Engineer: The target is mesenchymal stem cell protein DSCD75 from Moraxellaceae, possibly a single domain of it: MVVAGSTIQYRKRIRAFEKVTLKTKIVGIDARWMYIEQSMWVKGKPCSSALLRTGVTEGGRVIDTSRVLTALGQSEWELPPTGYVAEWIVSDADRPWPPVA

The starting minibinder is: SSKEGIRKFLEKMARVSLDTLKNVLKSDDLDKGVSMSFDPDKNELTLTFFNYPGPDFPYPLFGKNYKDFQKKMEKEFEKYFDEIFKNQ

Structure prediction before any mutation:
Amino acid sequence: MVVAGSTIQYRKRIRAFEKVTLKTKIVGIDARWMYIEQSMWVKGKPCSSALLRTGVTEGGRVIDTSRVLTALGQSEWELPPTGYVAEWIVSDADRPWPPVA
Amino acid sequence: SSKEGIRKFLEKMARVSLDTLKNVLKSDDLDKGVSMSFDPDKNELTLTFFNYPGPDFPYPLFGKNYKDFQKKMEKEFEKYFDEIFKNQ
């Protein structure tokens, strides 16, 4: 599985010896990518949040998410990206290549 | 249908994240104070760390550790899905 892109928000520092919670959640699935949110929390308050564009690979190639979902016993599961995930996909697709120097 | 496949997928991602955090935080003991739970209604896996040593930059995708995180993700999930696909 590859991480093809990510965005991260940092709102609060995590100090040593805090009780920390890491939450990992699937927040969107399109034909190629599974979008995963990873967030870190202290005392019920979010400290950071990452959104990951991930793809499962077979022989070095990203496979269709329909095959991934079937392998997970979830062939009928639909989770189209919505809200901030969908907006990030659109915004990220418009990033220039080559980068603006 | 069973959420076991989603649970195992998210547990493996959480394990890769934990292993990366152990390297970033230079803490071999990080996993000795961790608990794990899965919410099937949210499709959400939670790790709770009771022995978090700091420092301020805990997310594993930074700097040189991005390459290590990427390699672990590829290796662990390649093994996982190869086993599933062989049994189909």
């Amino acid at each position: 599985m590859v991480v093809a892109g990510s965005t991260i928000q940092y709102r609060k520092r995590i100090r040593a010896f805090e009780k920390v919670t890491l939450k990992t959640k699937i927040v969107g699935i399109d034909a190629r990518w599974m979008y995963i949110e990873q967030s870190m929390w202290v005392k019920g308050k979010p400290c950071s949040s990452a959104l990951l564009r991930t793809g499962v690979t077979e022989g070095g190639r990203v496979i269709d998410t329909s095959r991934v979902l079937t392998a997970l016993g979830q062939s009928e599961w639909e989770l189209p990206p919505t809200g901030y995930v969908a907006e990030w996909i659109v915004s990220d697709a418009d990033r220039p290549w080559p980068p603006v120097a | 249908s069973s959420k076991e496949g989603i649970r195992k997928f998210l547990e493996k991602m959480a394990r890769v994240s934990l292993d990366t955090l152990k390297n970033v935080l230079k803490s071999d003991d990080l996993d000795k104070g961790v608990s794990m739970s899965f919410d099937p209604d949210k499709n959400e896996l939670t790790l709770t760390f009771f022995n978090y040593p700091g420092p301020d930059f805990p997310y594993p995708l930074f700097g040189k550790n991005y390459k290590d995180f990427q390699k672990k993700m590829e290796k662990e999930f390649e093994k996982y899905f190869d086993e599933i696909f062989k049994n189909q």

Analyst: All structures and binding effects here are computed, and would need experiments to confirm them.

Engineer: What does S17T/E78D do?

Analyst: It gives a predicted gain and becomes the working design. In the binder's first helix, T17 keeps serine's hydrogen bond to target Q38 and adds packing against target L22 and Q38. In the second helix, E78 has no steady partner, whereas the shorter D78 hydrogen-bonds to target T57 and the M1 backbone. Either substitution could be responsible.

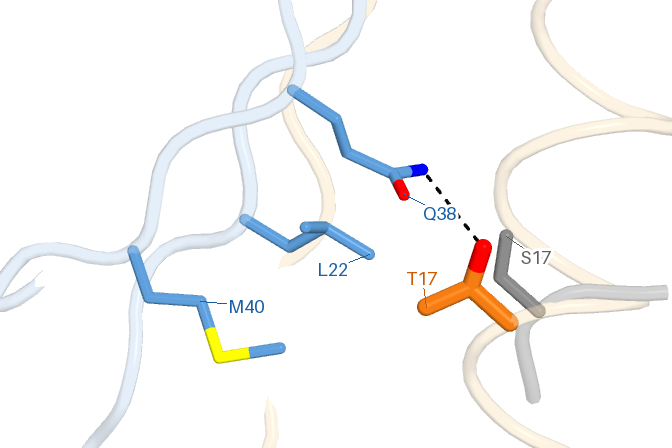
S17T beside target L22, Q38 and M40, with the old side chain gray, the new one orange and target residues blue. These views use one predicted model apiece and draw its polar contacts as dashes; the text counts only contacts that most of the models share.

Engineer: How does L10V/F81L compare with that?

Analyst: It is inferior by the score. In the first helix, V10 still reaches target I26 but loses T24. In the second, F81 covers target V56, V68 and L72, while L81 reaches only V56. Both smaller side chains probably leave hydrophobic surface uncovered.

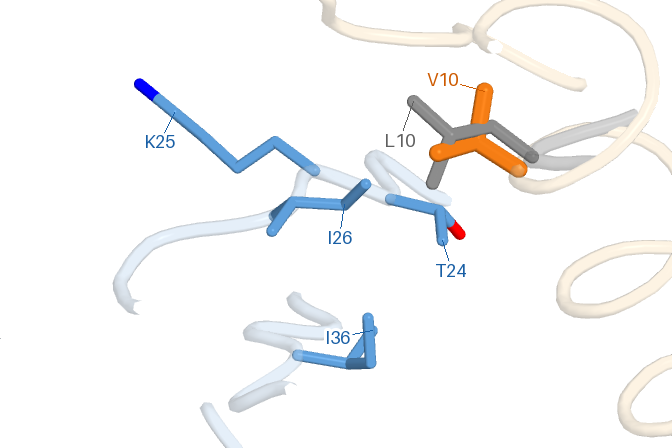
L10V with target T24, K25, I26 and I36.

Engineer: And F9M/F57Y/F77R?

Analyst: That mutant is computed to be unfavorable. Binder M9 keeps the first-helix ring's partners, but loop residue Y57 trades target I14 and M40 for Y10, losing a backbone hydrogen bond to I14. In the second helix, charged R77 gives up phenylalanine's contact with target M1. Those two positions are the likelier culprits.

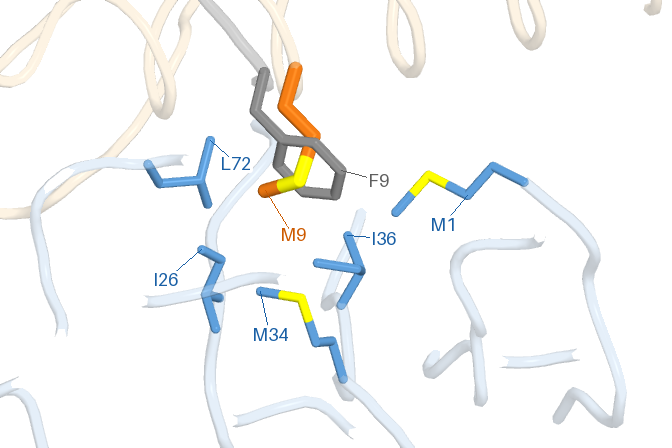
F9M with target M1, I26, M34, I36 and L72.

Engineer: What about N43P/P53L?

Analyst: It is predicted to be tolerated, without displacing the working design. Proline lacks an amide hydrogen, and strand position 43 loses its backbone bond to target I26, though it still touches W77. Loop residue L53 only grazes target F17, where proline rests against it. Neither lost contact seems essential.

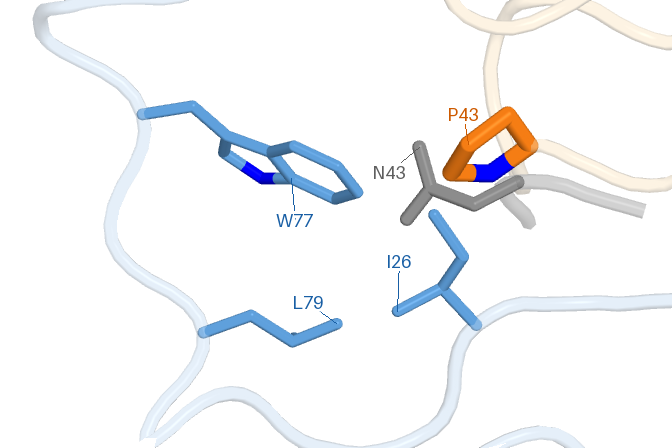
N43P with target I26, W77 and L79.

Engineer: Where does M13Q/F81Y land?

Analyst: It is expected to be a weaker binder. First-helix Q13 keeps target M1 and I36 but loses T24. Y81 leaves the hydrophobic patch of target V56, V68 and L72 to hydrogen-bond with E58. Added polarity may suit these greasy sites poorly.

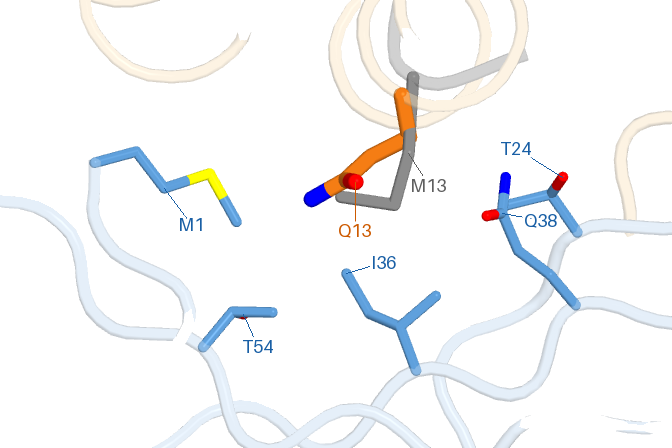
M13Q with target M1, T24, I36, Q38 and T54.

Engineer: Suppose M13Q comes with G54I/D78W instead?

Analyst: Then there is a large predicted loss. Q13 now keeps target T24 and I36 but loses M1, and loop position 54 stays peripheral. Bulky W78 forfeits both of aspartate's hydrogen bonds, to target M1 and T57. That plausibly deepens the loss, though it is not isolated.

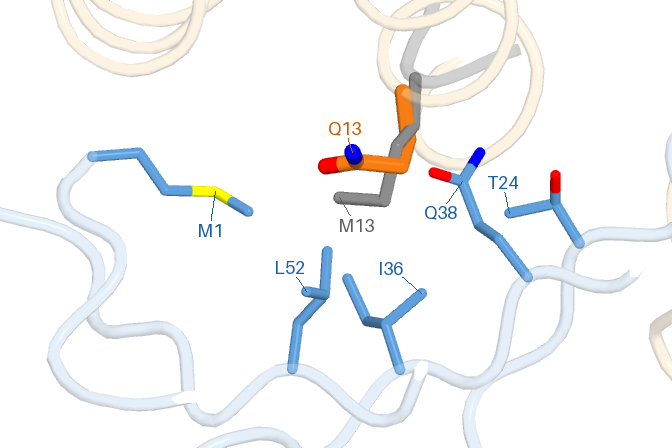
M13Q with target M1, T24, I36, Q38 and L52.

Engineer: How does K3L/F49Y fare?

Analyst: It is predicted to be damaging. Near the binder's N-terminus, L3 gains contact with target W77, while strand residue Y49 keeps both backbone pairing and packing with target V20. These contacts do not explain the decline.

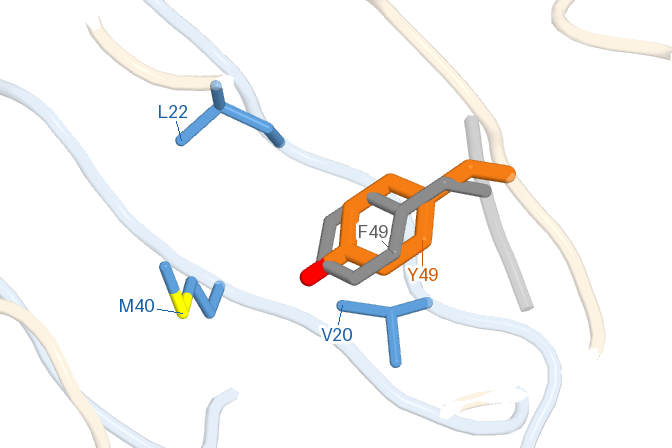
F49Y with target V20, L22 and M40.

Engineer: And F49L/F81H?

Analyst: This pair is computed to be unfavorable. L49 preserves the interactions with target V20, but H81 abandons target V56, V68 and L72 for E58. As with tyrosine, a more polar ring seems ill suited to that patch.

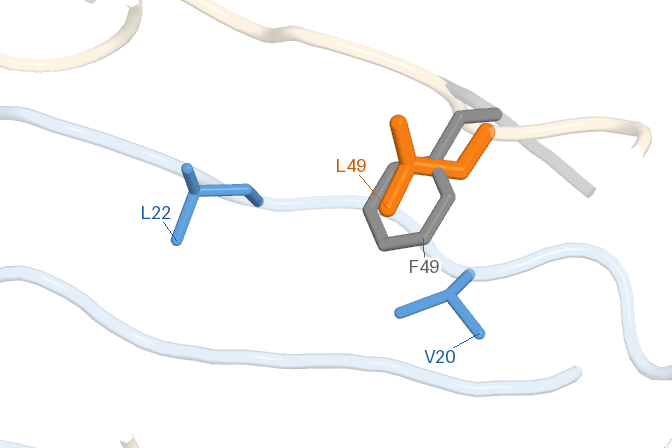
F49L with target V20 and L22.

Engineer: What happens with I84N/F85Y?

Analyst: The result is a predicted loss. At the end of the second helix, N84 loses isoleucine's contact with target A71. Y85 hydrogen-bonds to the A71 backbone but lets go of target I63. The new bond apparently cannot repay the lost nonpolar contact.

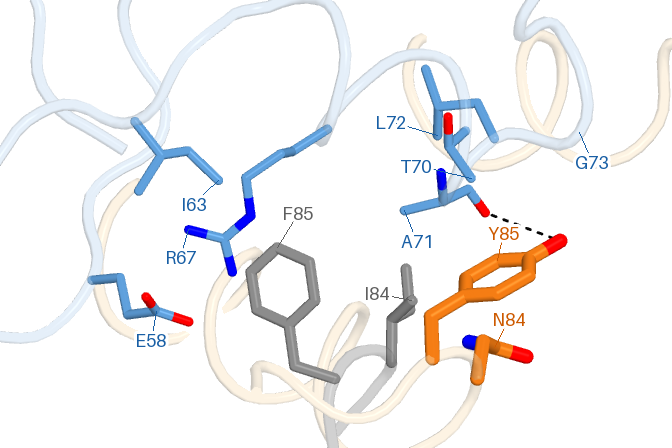
I84N and F85Y with target E58, I63, R67, A71 and L72.

Engineer: What of F9N/A14Y/Y59L?

Analyst: It is expected to be a much weaker binder. N9 hydrogen-bonds to the backbone of target L72 but loses I26 and M34, and first-helix Y14 finds no steady partner. Second-helix Y59 spans target I8, Y10, M40, S48 and A50 and hydrogen-bonds to Q38, whereas L59 holds nothing here. Stripping two aromatic sites at once probably explains the size of the drop.

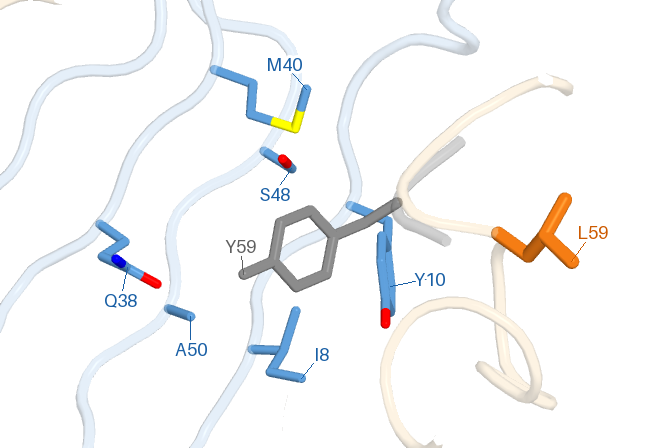
Y59L with target I8, Y10, Q38, M40, S48 and A50.

Engineer: How about F9L/F50P/D56P?

Analyst: It is inferior by the score. L9 retains target M34 but not I26 or L72. In the binder's loop, P50 slips away from target K19, and P56 exchanges a salt bridge to target R15 and a hydrogen bond to the A16 backbone for contact with I14. Any of these could contribute.

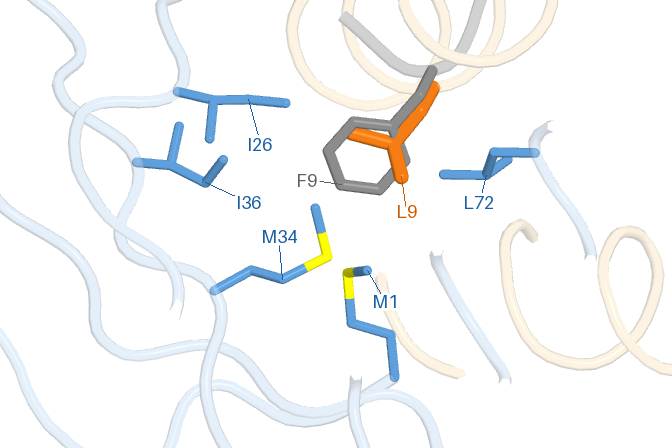
F9L with target M1, I26, M34, I36 and L72.

Engineer: What is the outcome for T48L/F81W/Q88M?

Analyst: It is about level by the score, so the working design stands. Strand residue L48 still meets target K19, and terminal M88 settles against target A71. W81 keeps target V56, V68 and L72, suggesting that a large, mostly nonpolar ring is what this patch needs.

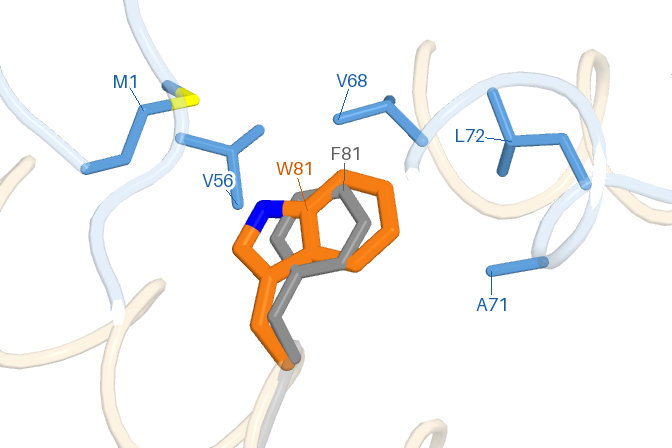
F81W with target M1, V56, V68, A71 and L72.

Engineer: And P53R/F57V/Y66N?

Analyst: These are predicted to be tolerated, with no gain to carry forward. V57 keeps the backbone bond to target I14 and the packing with I14 and M40, so a ring appears unnecessary there. R53 loosens contact with target F17, and second-helix N66 replaces a tyrosine that is only marginally engaged in this pose.

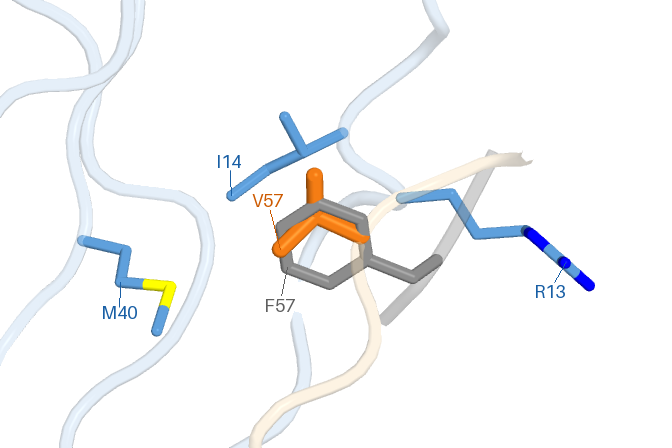
F57V with target R13, I14 and M40.

Engineer: What does P55K/Y59L/N65Y do?

Analyst: It is predicted to be advantageous and becomes the working design. Loop position 55 stays peripheral. L59 gives up tyrosine's broad footprint and lies against target Y10 and K12. Further along the second helix, where N65 has no steady partner, Y65 hydrogen-bonds to target Q38 and presses against Q38 and M40. It seems to take over part of Y59's role, which may be why Y59L fares differently here than in the earlier mutant.

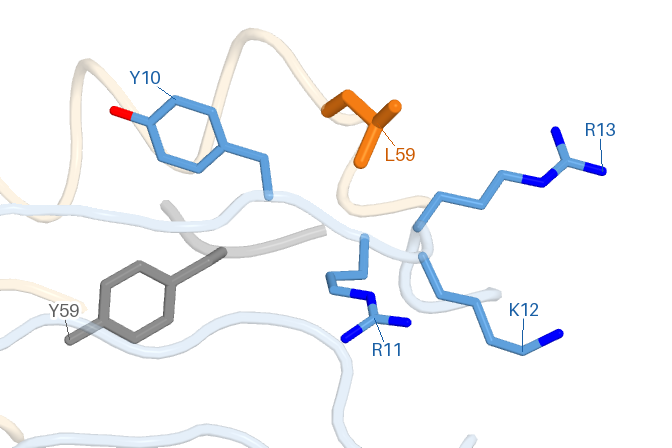
Y59L, with the old binder laid onto the new pose, near target Y10, R11, K12 and R13.

Engineer: From there, how does T17K/F57W do?

Analyst: It brings a predicted loss. W57 keeps its hold on target I14 and adds M40. K17 touches target L22, Q38 and M40 but loses threonine's hydrogen bond to Q38. Placing a charge there without that bond may outweigh the extra contact.

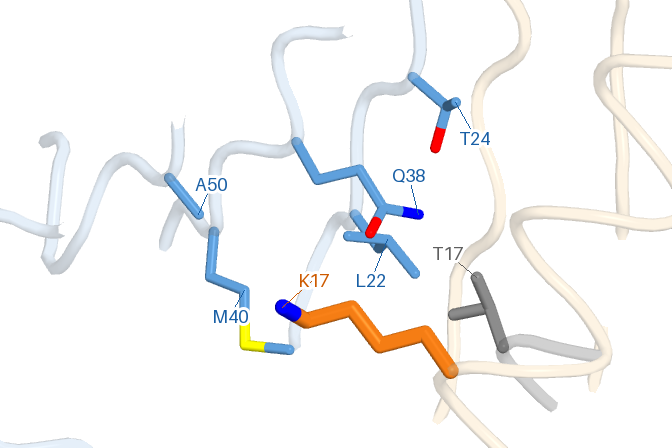
T17K with target L22, T24, Q38, M40 and A50.

Engineer: And L10S/K55L?

Analyst: That pair is computed to be unfavorable. Small, polar S10 hardly reaches target T24, which leucine covers, while position 55 remains at the fringe. Lost packing at binder position 10 is the likelier cause, consistent with the valine mutant.

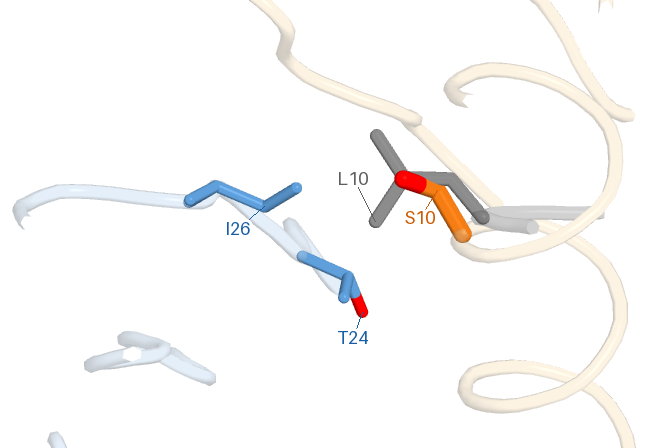
L10S with target T24 and I26.

Engineer: What about N43D/F77M?

Analyst: The prediction is essentially unchanged, and the working design stays. D43 preserves the backbone bond to target I26 and contact with W77. M77 still touches target M1, which arginine does not, so a flexible hydrophobic side chain seems sufficient.

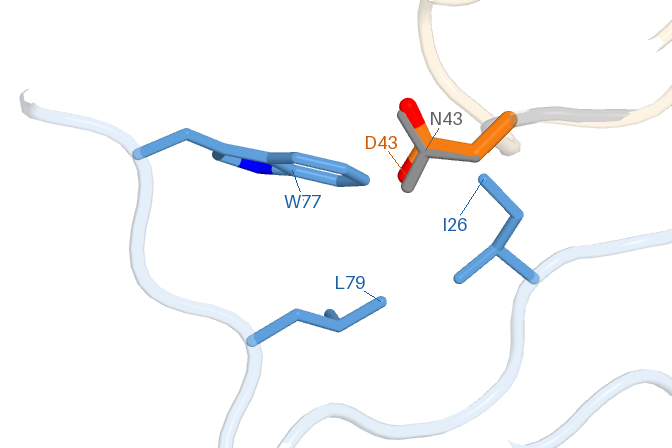
N43D with target I26, W77 and L79.

Engineer: How does L45V/F57A come out?

Analyst: It is expected to be a weaker binder. Strand residue V45 retains backbone pairing with target T24. A57 retains its backbone bond to target I14 but loses side-chain packing there, and binder Y52 also loses target I14, A16 and V20. Alanine may be too small to support this loop.

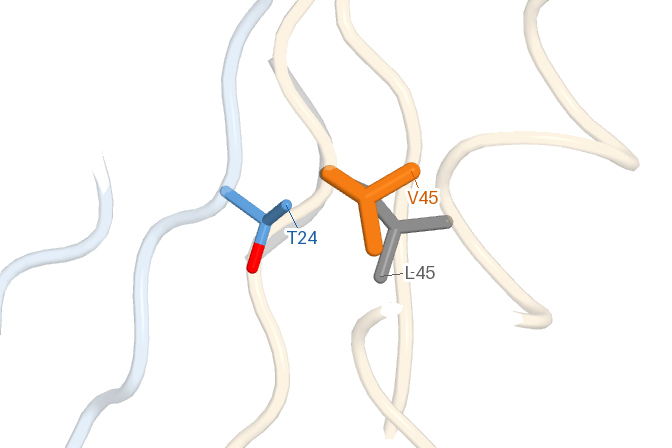
L45V with target T24.

Engineer: Which design is best overall?

Analyst: The working design carrying S17T/P55K/Y59L/N65Y/E78D, a large predicted gain over the start, with a confidently modelled interface: SSKEGIRKFLEKMARVTLDTLKNVLKSDDLDKGVSMSFDPDKNELTLTFFNYPGKDFPLPLFGKYYKDFQKKMEKEFDKYFDEIFKNQ

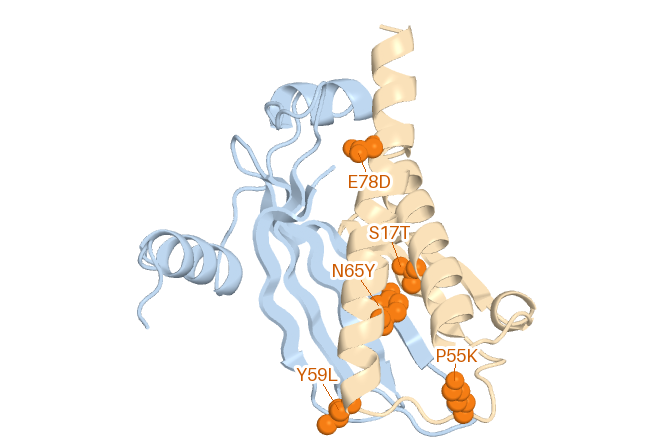
The final complex, with the target pale blue, the binder pale orange and side chains that differ from the start as orange spheres.

Engineer: What does this target want from a binder?

Analyst: The predictions favor a strand that pairs with target V20, L22 and T24 through the backbone of binder positions 49, 47 and 45, supported by hydrophobic helix faces. In the first helix, that means F9, L10 and M13 covering target T24, I26, M34 and I36. In the second, it means phenylalanine or methionine at 77 against target M1, phenylalanine or tryptophan at 81 over target V56, V68 and L72, and nonpolar residues at 84 and 85. Loop position 57 appears to need enough nonpolar bulk to meet target I14.

The favored polar contacts run from binder T17 and Y65 to target Q38, and from binder D78 to target M1 and T57. In the final pose, binder F62 and Y66 also cover the surface around target Y10 and S48.

The predictions disfavor shrinking the hydrophobic anchors or making them polar, lysine at 17, tryptophan at 78, and removing Y59 without another residue to reach target Q38 and M40. Since every mutant combines substitutions, these preferences remain inferences.